The site on this hemerythrin from Spirochaetota posed a problem of mixed chemistry. Its helices displayed small nonpolar side chains next to acids, amides and lysines, so a binder had to cover greasy surface without burying charges unpaired. All structures, and every gain, loss or tie described here, were computed rather than measured.

Target sequence: MPIFEWDKDFEVTVETFNEQHRYLVSLINNLYNEMKAGKGSAYMEKLLDELVVYAASHFQNEEEMMDKHQFPELEIHRNEHENFKSRLKELCKNYYNKKSKLEIETFQFLKNWLSRHILGLDQKYSEFFRGKL

Starting minibinder, 68 residues: MLEKKIFKFYKILKKKSEKNARIFLRAFVFGDPEIVLKVLRKYLKAEEKGEDAEEIFEKLEKSLYEDQ

Computed backbone of the complex, before any changes:
């Protein structure tokens, strides 16, 4: 059973962003399950690679859409995206340096990101775009 | 667009070396995009000549995490 089940509270008005958000939720659930099985450390390289892909494409797509439609809180989103990238870089560096307990730290980071950003800030642009797309 | 060019090359590189593709994309996300474009140019020249490009990516990986 997944720790985070996708439901309509996660949904935004841009369906390609929902696909990317669902993928992120699946990565979080996979990490949780691997941690429960005692295999969290072995999953970390794959997870970090997928998070880098997520950051490389998803954030720019969101920012371009917000910019195109003159969303007033664009800069708040950019700052959160930069904070995510900075934190992700630190996690990658720690993995490269073989730091212990990284899966726990990563899980806490991703859980907070899901709550603050996707369930919070992203809902603001979803409401702004309602009826405009 | 720079992202589209980077991602297109990332997919090409991934077919040859997942390790080098990882290094390349991390350099784009965490580092200076202009350095990544220089690496792309060096890689393409090495491929055109049939030379091994592994040293290019080894140097790039070190620069990602050792110069904070």
């Amino acid at each position: 059973m997944p720790i985070f089940e996708w439901d309509k509270d996660f949904e935004v008005t841009v369906e390609t962003f929902n696909e990317q958000h669902r993928y992120l939720v699946s990565l979080i659930n996979n990490l949780y399950n691997e941690m429960k099985a005692g295999k969290g450390s072995a999953y970390m390289e794959k997870l970090l690679d997928e998070l880098v892909v997520y950051a490389a494409s998803h954030f720019q797509n969101e920012e371009e859409m917000m910019d195109k439609h003159q969303f007033p809180e664009l800069e708040i989103h950019r700052n959160e995206h930069e904070n995510f990238k900075s934190r992700l870089k630190e996690l990658c560096k720690n993995y490269y340096n073989k730091k212990s307990k990284l899966e726990i730290e990563t899980f806490q980071f991703l859980k907070n990101w899901l709550s603050r950003h996707i369930l919070g800030l992203d809902q603001k642009y979803s409401e702004f775009f309602r009826g405009k797309l | 667009m720079l992202e589209k060019k980077i991602f297109k090359f990332y997919k090409i590189l991934k077919k040859k070396s997942e390790k080098n593709a990882r290094i390349f994309l991390r350099a784009f996300v965490f580092g200076d995009p202009e350095i990544v474009l220089k690496v792309l140019r060096k890689y393409l020249k090495a491929e055109e000549k049939g030379e091994d490009a592994e040293e290019i990516f080894e140097k790039l990986e070190k620069s990602l995490y050792e110069d904070q």

The binder's second helix lay across the site, with Leu25, Val29 and Phe30 on largely nonpolar surface and Arg22 and Arg26 facing the target's acids. Its first helix and C-terminal end flanked this patch. Each variant was built on the parent, the best design up to that point, and its edits were kept only if it became the new parent. Edited residues always belonged to the binder, and the residues they touched to the target.

Variant 1 was Glu3→Tyr + Tyr10→Phe + Phe30→Tyr + Tyr65→Leu. Glu3 had rested on target Gln60 and Tyr10 had grazed Val53, while Phe30 lay against Leu88, Lys89 and Cys92, and Tyr65 against Cys92, Lys93 and Tyr96. With these edits in place, the parent was predicted to be by far the better binder. The variant had no reliable docked position, and no single edit could be blamed.

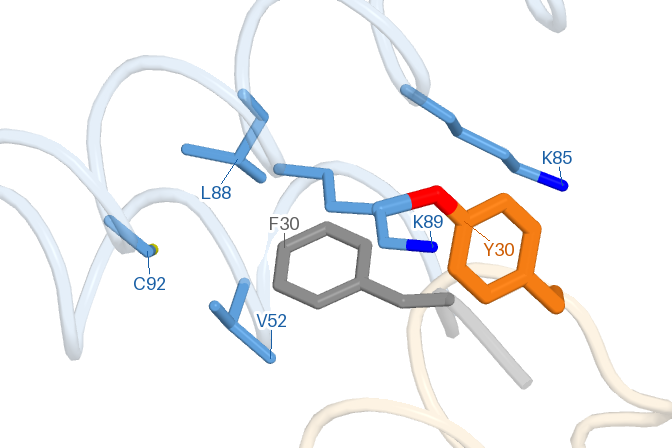
Phe30→Tyr near target Leu88, Lys89 and Cys92, with the old side chain gray, the new one orange and target residues blue. In every panel, a dashed line is a polar contact in that particular model; the text counts only contacts that most of the models share.

Variant 2, Tyr10→Phe + Phe30→Ala + Glu61→Gln + Tyr65→Lys, changed three of the same positions plus Glu61, which had leaned on target Tyr96. Under these edits, predicted affinity fell sharply. The binding mode was uncertain, perhaps because both rings around target Cys92 were gone.

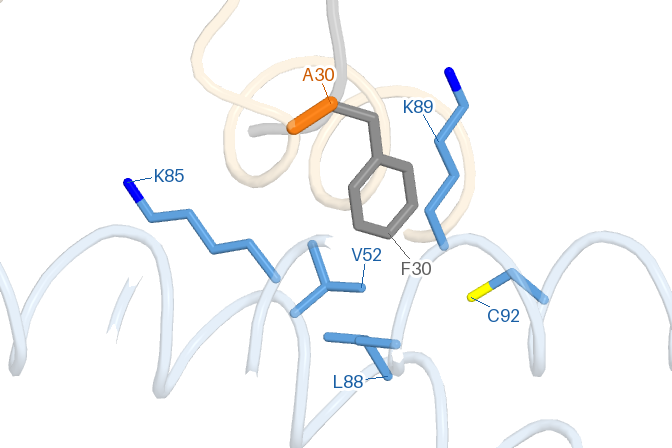
Phe30→Ala, laid onto the earlier design's pose, near target Leu88, Lys89 and Cys92.

Variant 3 was Glu3→Ile + Val29→Leu + Phe30→Val + Tyr65→Phe. Besides revisiting three contact positions, it enlarged Val29, which had touched target Val52, Ala56 and Lys85. Afterwards, the binder was expected to bind much more loosely. No dependable complex emerged. All the new residues were hydrophobic, suggesting that greasiness alone could not replace fit.

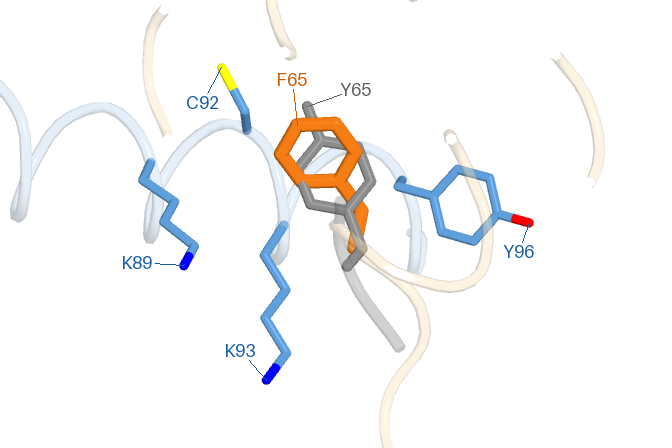
Tyr65→Phe beside target Lys89, Cys92, Lys93 and Tyr96.

Variant 4, Glu3→Arg + Val36→Thr, reversed the charge next to target Gln60 and altered a third-helix residue with no lasting target contact. The change was predicted to help binding, and the variant became the parent. Arg3 stayed on Gln60, hydrogen-bonded to target Asn61 and formed a salt bridge with Glu64, while binder Phe30 also reached Val52. Removing an acid near Glu64 plausibly helped, although Thr36, still off the interface, could have contributed.

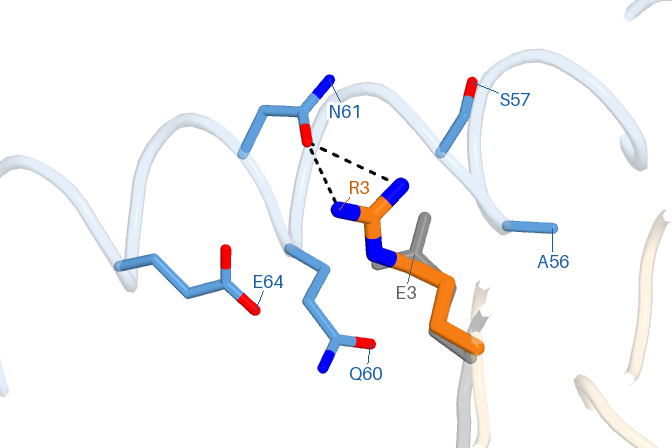
Glu3→Arg beside target Gln60, Asn61 and Glu64.

Variant 5, Arg3→Thr + Glu61→Val, replaced that arginine and the glutamate on target Tyr96. With this pair, the parent was matched in predicted binding, and it was retained. Thr3 only skimmed Ala56 and Gln60, Val61 still covered Tyr96, and binder Phe7 picked up Val53. Either Arg3's polar bonds were dispensable or other changes offset their loss.

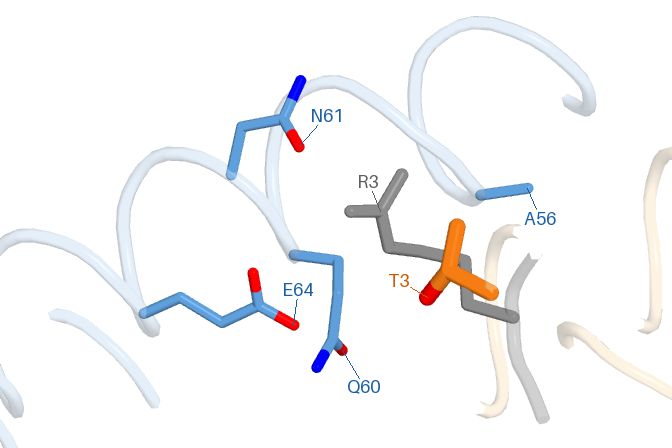
Arg3→Thr near target Ala56, Gln60, Asn61 and Glu64.

Variant 6 was Phe30→Trp + Glu61→Ser. Phe30 had been lodged among target Val52, Leu88, Lys89 and Cys92, and Glu61 against Tyr96. Under these edits, computed affinity went down. Trp30 kept those neighbors and hydrogen-bonded to the backbone of target Lys85, but Ser61 left Tyr96 and binder Val29 lost Val52. The larger ring may have displaced its helix, or serine may have been too short.

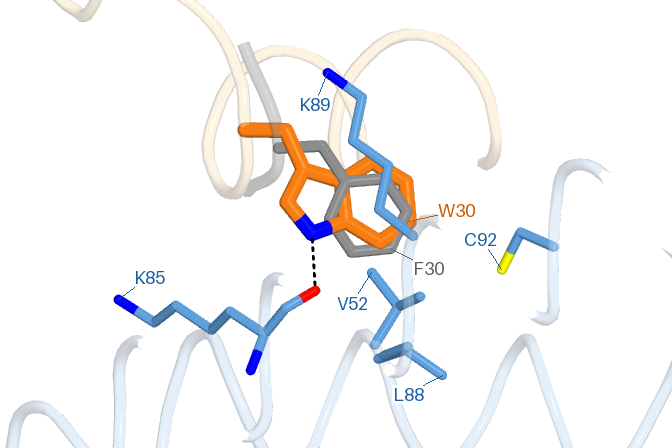
Phe30→Trp among target Val52, Lys85, Leu88, Lys89 and Cys92.

Variant 7 was Arg3→Thr + Leu25→Tyr + Arg26→Val. Arg3 had reached target Glu64, Leu25 had covered Val52 and Val53, and Arg26 had paired with Asp49 while lying along Val52 and Cys92. After these edits, predicted binding was far looser, with no trustworthy pose. Since Thr3 had been tolerated in variant 5, added bulk at 25 or the lost charge at 26 seemed the likelier cause.

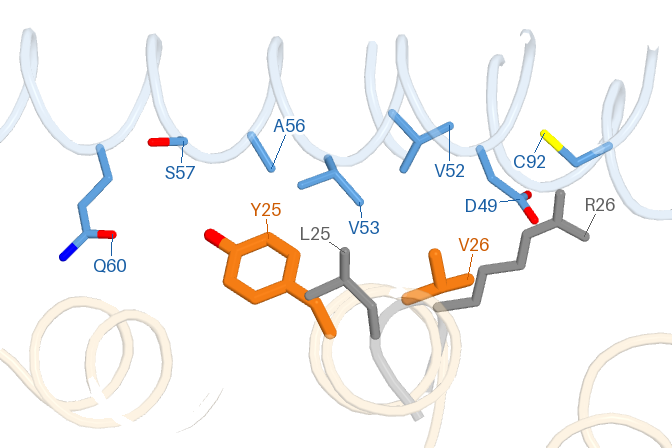
Leu25→Tyr and Arg26→Val near target Asp49, Val52, Val53 and Ala56.

Variant 8 was Arg22→Lys + Glu61→Gln + Tyr65→Ala + Asp67→Tyr. Arg22 had bridged target Glu45 and Asp49, Glu61 and Tyr65 had shared Tyr96, and both Tyr65 and, faintly, Asp67 had met Lys93. The change hurt predicted binding. Lys22 kept the salt bridges, and Tyr67 lay against and hydrogen-bonded to target Lys89, but Gln61 and Ala65 lost their hold. Uncovering the surface around Cys92 and Tyr96 probably outweighed the new contact.

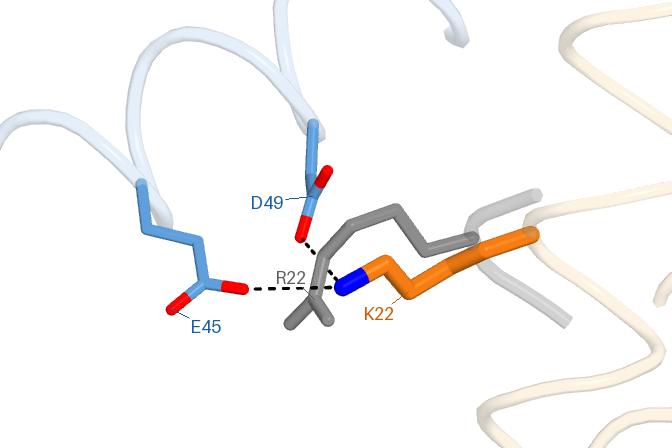
Arg22→Lys facing target Glu45 and Asp49.

Variant 9 was Met1→Ser + Lys4→Arg + Arg22→Lys + Pro33→Leu. Of the old residues, only Arg22 had engaged the target steadily, at Glu45 and Asp49. With these edits, the parent was outperformed in the prediction, and all four were carried forward. Arg4 formed a salt bridge with target Glu64, Ser1 brushed Gln60 and Glu64, Lys22 held Asp49 alone, and Leu33 stayed clear. The new ion pair was a plausible source of the gain, though it was not isolated.

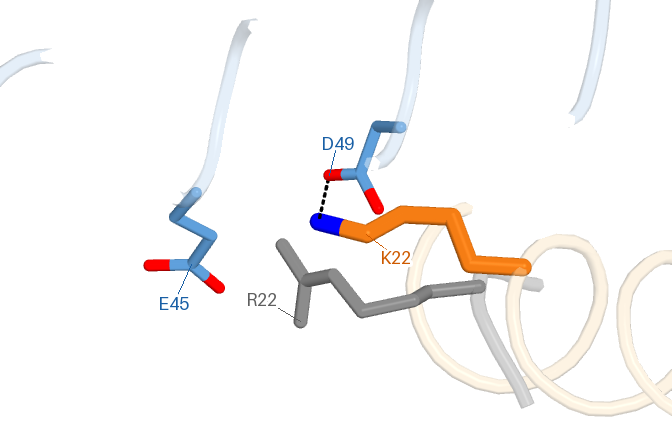
Arg22→Lys beside target Glu45 and Asp49.

Variant 10, Glu47→Arg + Leu64→Val, edited one residue away from the interface and one that just reached target Lys89. Under these edits, predicted affinity held about steady, and the parent stayed. Arg47 made no lasting contact and Val64 remained marginal, consistent with neither position bearing much load.

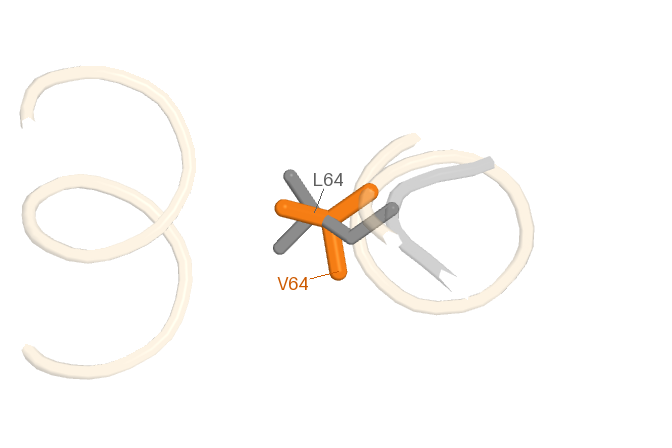
Leu64→Val, with no target residue close enough to be drawn.

Variant 11 was Phe7→Leu + Leu25→Met. Both old residues had pressed on target Ala56, and Leu25 on Val52 and Val53 as well. After the edits, the binder was expected to bind more loosely. Leu7 scarcely reached Ala56 and Met25 kept only Val52, although binder Tyr10 settled against Val53. Alanine offers little side chain of its own, so covering it probably required well-fitted bulk from the binder.

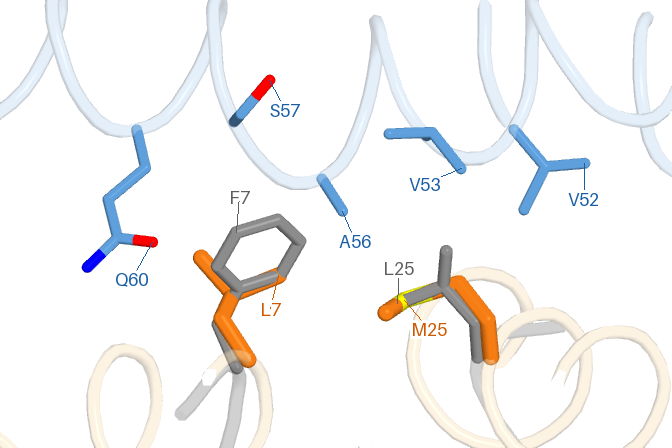
Phe7→Leu and Leu25→Met over target Val52, Val53 and Ala56.

Variant 12, Phe30→Tyr + Leu64→Lys, added a hydroxyl to the ring on target Leu88, Lys89 and Cys92 and put a charge where leucine had grazed Lys89. The change was predicted to hurt binding severely, and the binder could not be placed reliably. Burying the hydroxyl may have been costly, though repulsion between binder Lys64 and target Lys89 was also possible.

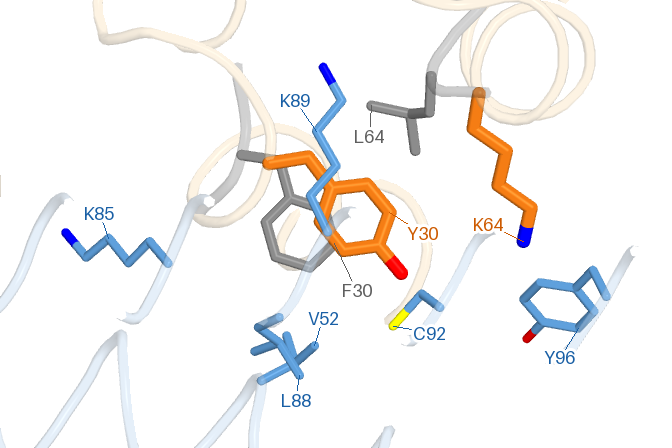
Phe30→Tyr and Leu64→Lys near target Leu88, Lys89, Cys92 and Tyr96.

Variant 13 was Arg4→Tyr + Phe7→Glu + Asp67→Glu. Arg4 had paired with target Glu64, Phe7 had covered Ala56, and Asp67 had paired with Lys93. With these edits, the parent remained the better binder in the model. Glu67 preserved its salt bridge and lay closer along Lys93, but Tyr4 and Glu7 both disengaged, which likely loosened the first helix.

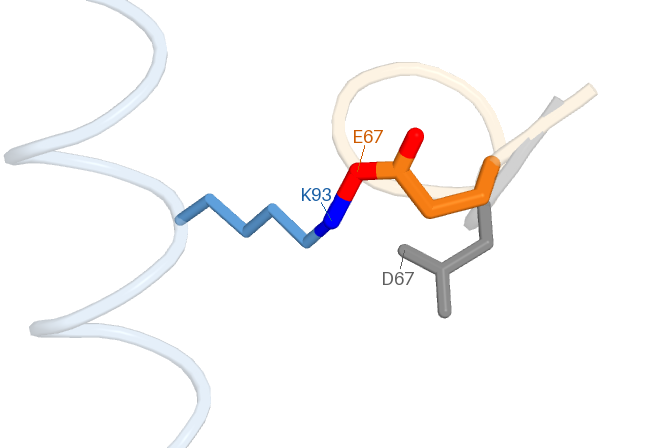
Asp67→Glu next to target Lys93.

Variant 14, Phe7→Asn + Phe30→Leu, removed the ring on target Ala56 and the ring on Leu88, Lys89 and Cys92. Under this pair, computed affinity dropped steeply. Asn7 made no stable contact, and Leu30 touched Lys85 but no longer Cys92. Binder Arg4 also lost Glu64 and Leu25 lost Ala56, suggesting that the rings had helped to seat their neighbors.

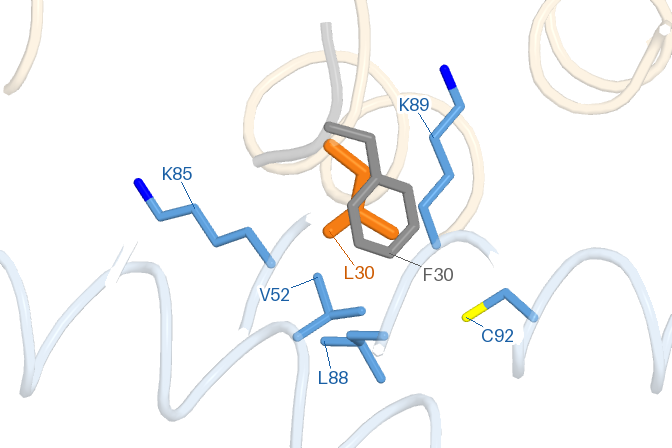
Phe30→Leu among target Val52, Lys85, Leu88, Lys89 and Cys92.

Variant 15 was Leu25→Phe + Arg26→Leu + Phe30→Gln + Asp67→Tyr. Leu25 and Phe30 had covered the nonpolar patches around target Val52 and Leu88, while Arg26 and Asp67 had paired with Asp49 and Lys93. After these edits, much looser binding was predicted, without a credible docking arrangement. Packing and charge pairing changed together, so their costs could not be separated.

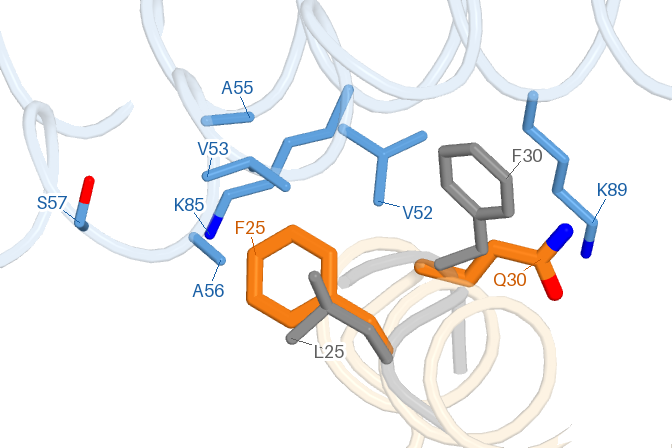
Leu25→Phe and Phe30→Gln, laid onto the earlier design's pose, near target Val52, Ala56 and Lys89.

Variant 16, Lys11→Leu + Lys42→Glu, replaced two lysines that had no persistent target contact. The change helped predicted binding, and both edits passed into the parent. Neither new residue engaged the target, so contacts did not explain the gain. An effect on the binder's own fold or net charge was conceivable.

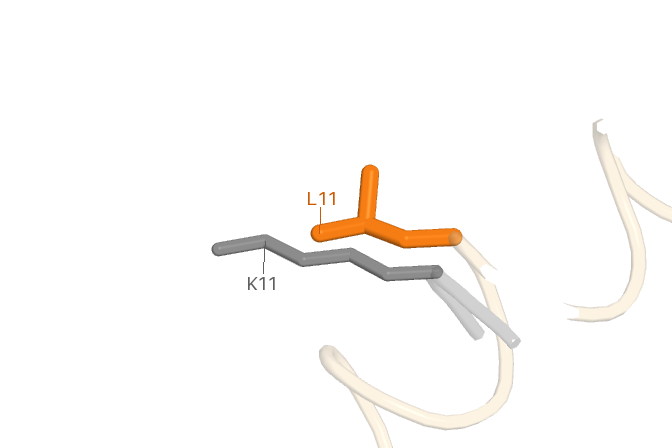
Lys11→Leu, with no target residue near enough to show.

Variant 17 was Lys22→His + Val29→Ile + Phe30→Gln. Lys22 had paired with target Asp49, Val29 had nestled against Val52, Ala56 and Lys85, and Phe30 had sat on Leu88, Lys89 and Cys92. With these edits, the parent was predicted to bind far better than the variant, whose placement was unreliable. Histidine is mostly uncharged at neutral pH and glutamine is polar, so both probably suited their surroundings poorly.

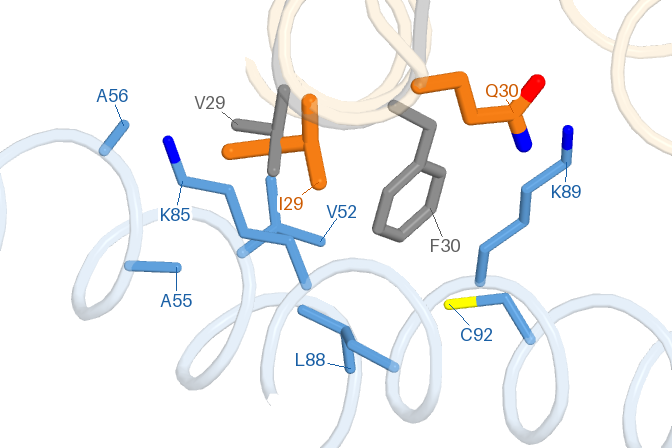
Val29→Ile and Phe30→Gln near target Val52, Ala56, Leu88 and Cys92.

Variant 18 was Arg3→Lys + Arg4→Lys + Leu25→Tyr. The arginines had met target Gln60 and Glu64, respectively, and Leu25 had spanned Val52, Val53 and Ala56. Under these edits, predicted affinity fell a long way. Lys3 kept Gln60, but Lys4 let go of Glu64, Tyr25 retained only Val53, and binder Phe7 came off Ala56 and Ser57. The tyrosine may have wedged the first helix away from the target.

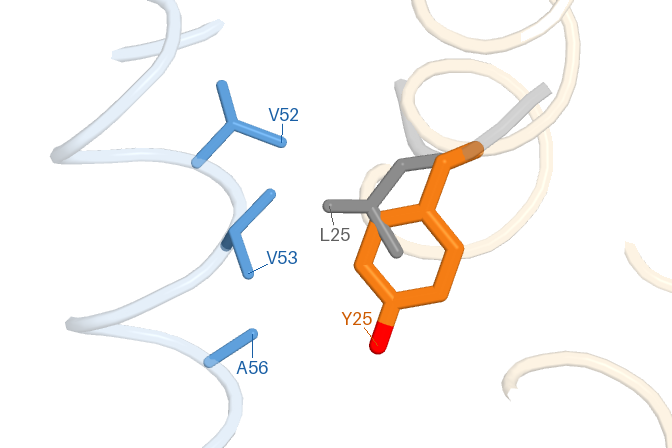
Leu25→Tyr over target Val52, Val53 and Ala56.

Variant 19 was Asp32→Thr + Glu54→Arg + Leu64→Val. The two acids had made no regular target contact, and Leu64 had only brushed Lys89. After these edits, the binder was expected to bind tighter, and they were kept. Thr32 and Arg54 stayed off the interface and Val64 remained peripheral, while binder Phe7 gained Val53 and Arg26 lost Cys92. These shifts did not clearly explain the gain. Val64 had appeared in a neutral variant, which pointed tentatively to the other two edits.

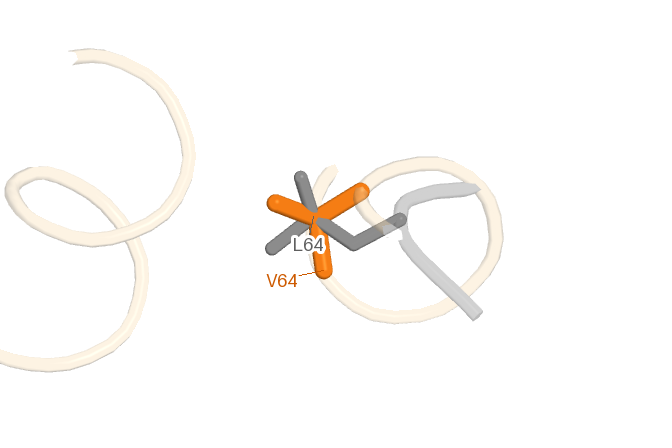
Leu64→Val, with no target residue within drawing range.

Variant 19 was the best design overall, combining its own edits with those of variants 4, 9 and 16. Its interface was modelled with confidence, and it was predicted to bind far better than the starting design.

Final sequence: SLRRKIFKFYLILKKKSEKNAKIFLRAFVFGTLEITLKVLREYLKAEEKGEDAREIFEKLEKSVYEDQ

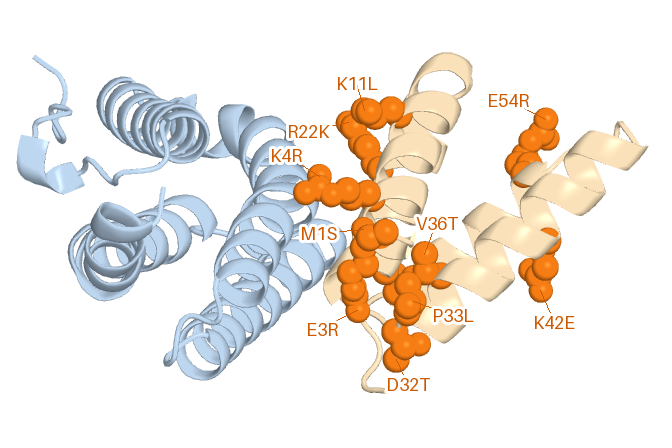
The final complex, with the target pale blue, the binder pale orange and side chains that differ from the start as orange spheres.

The predictions favored keeping the nonpolar core: binder Phe7 and Leu25 over target Val53 and Ala56, compact Val29 on Val52, Ala56 and Lys85, and Phe30 on Leu88, Lys89 and Cys92. Tyr65 extended the cover to Lys93 and Tyr96. Every variant that altered one of these five positions fared worse, although always alongside other edits. At position 61, both glutamate and valine maintained contact with Tyr96.

Around that core, the predictions favored positive side chains facing the target's acids: lysine or arginine at 22 for Glu45 and Asp49, arginine at 26 for Asp49, and arginine at 4 for Glu64 and Asn61. In the final model, binder Ser1 also hydrogen-bonded to Gln60 and Glu64. The changes to avoid were rings at 25, smaller or polar residues at 7, anything but phenylalanine at 30, and loss of the charge at 26. Predicted gains came from edits at the rim and away from the interface, with the core left intact.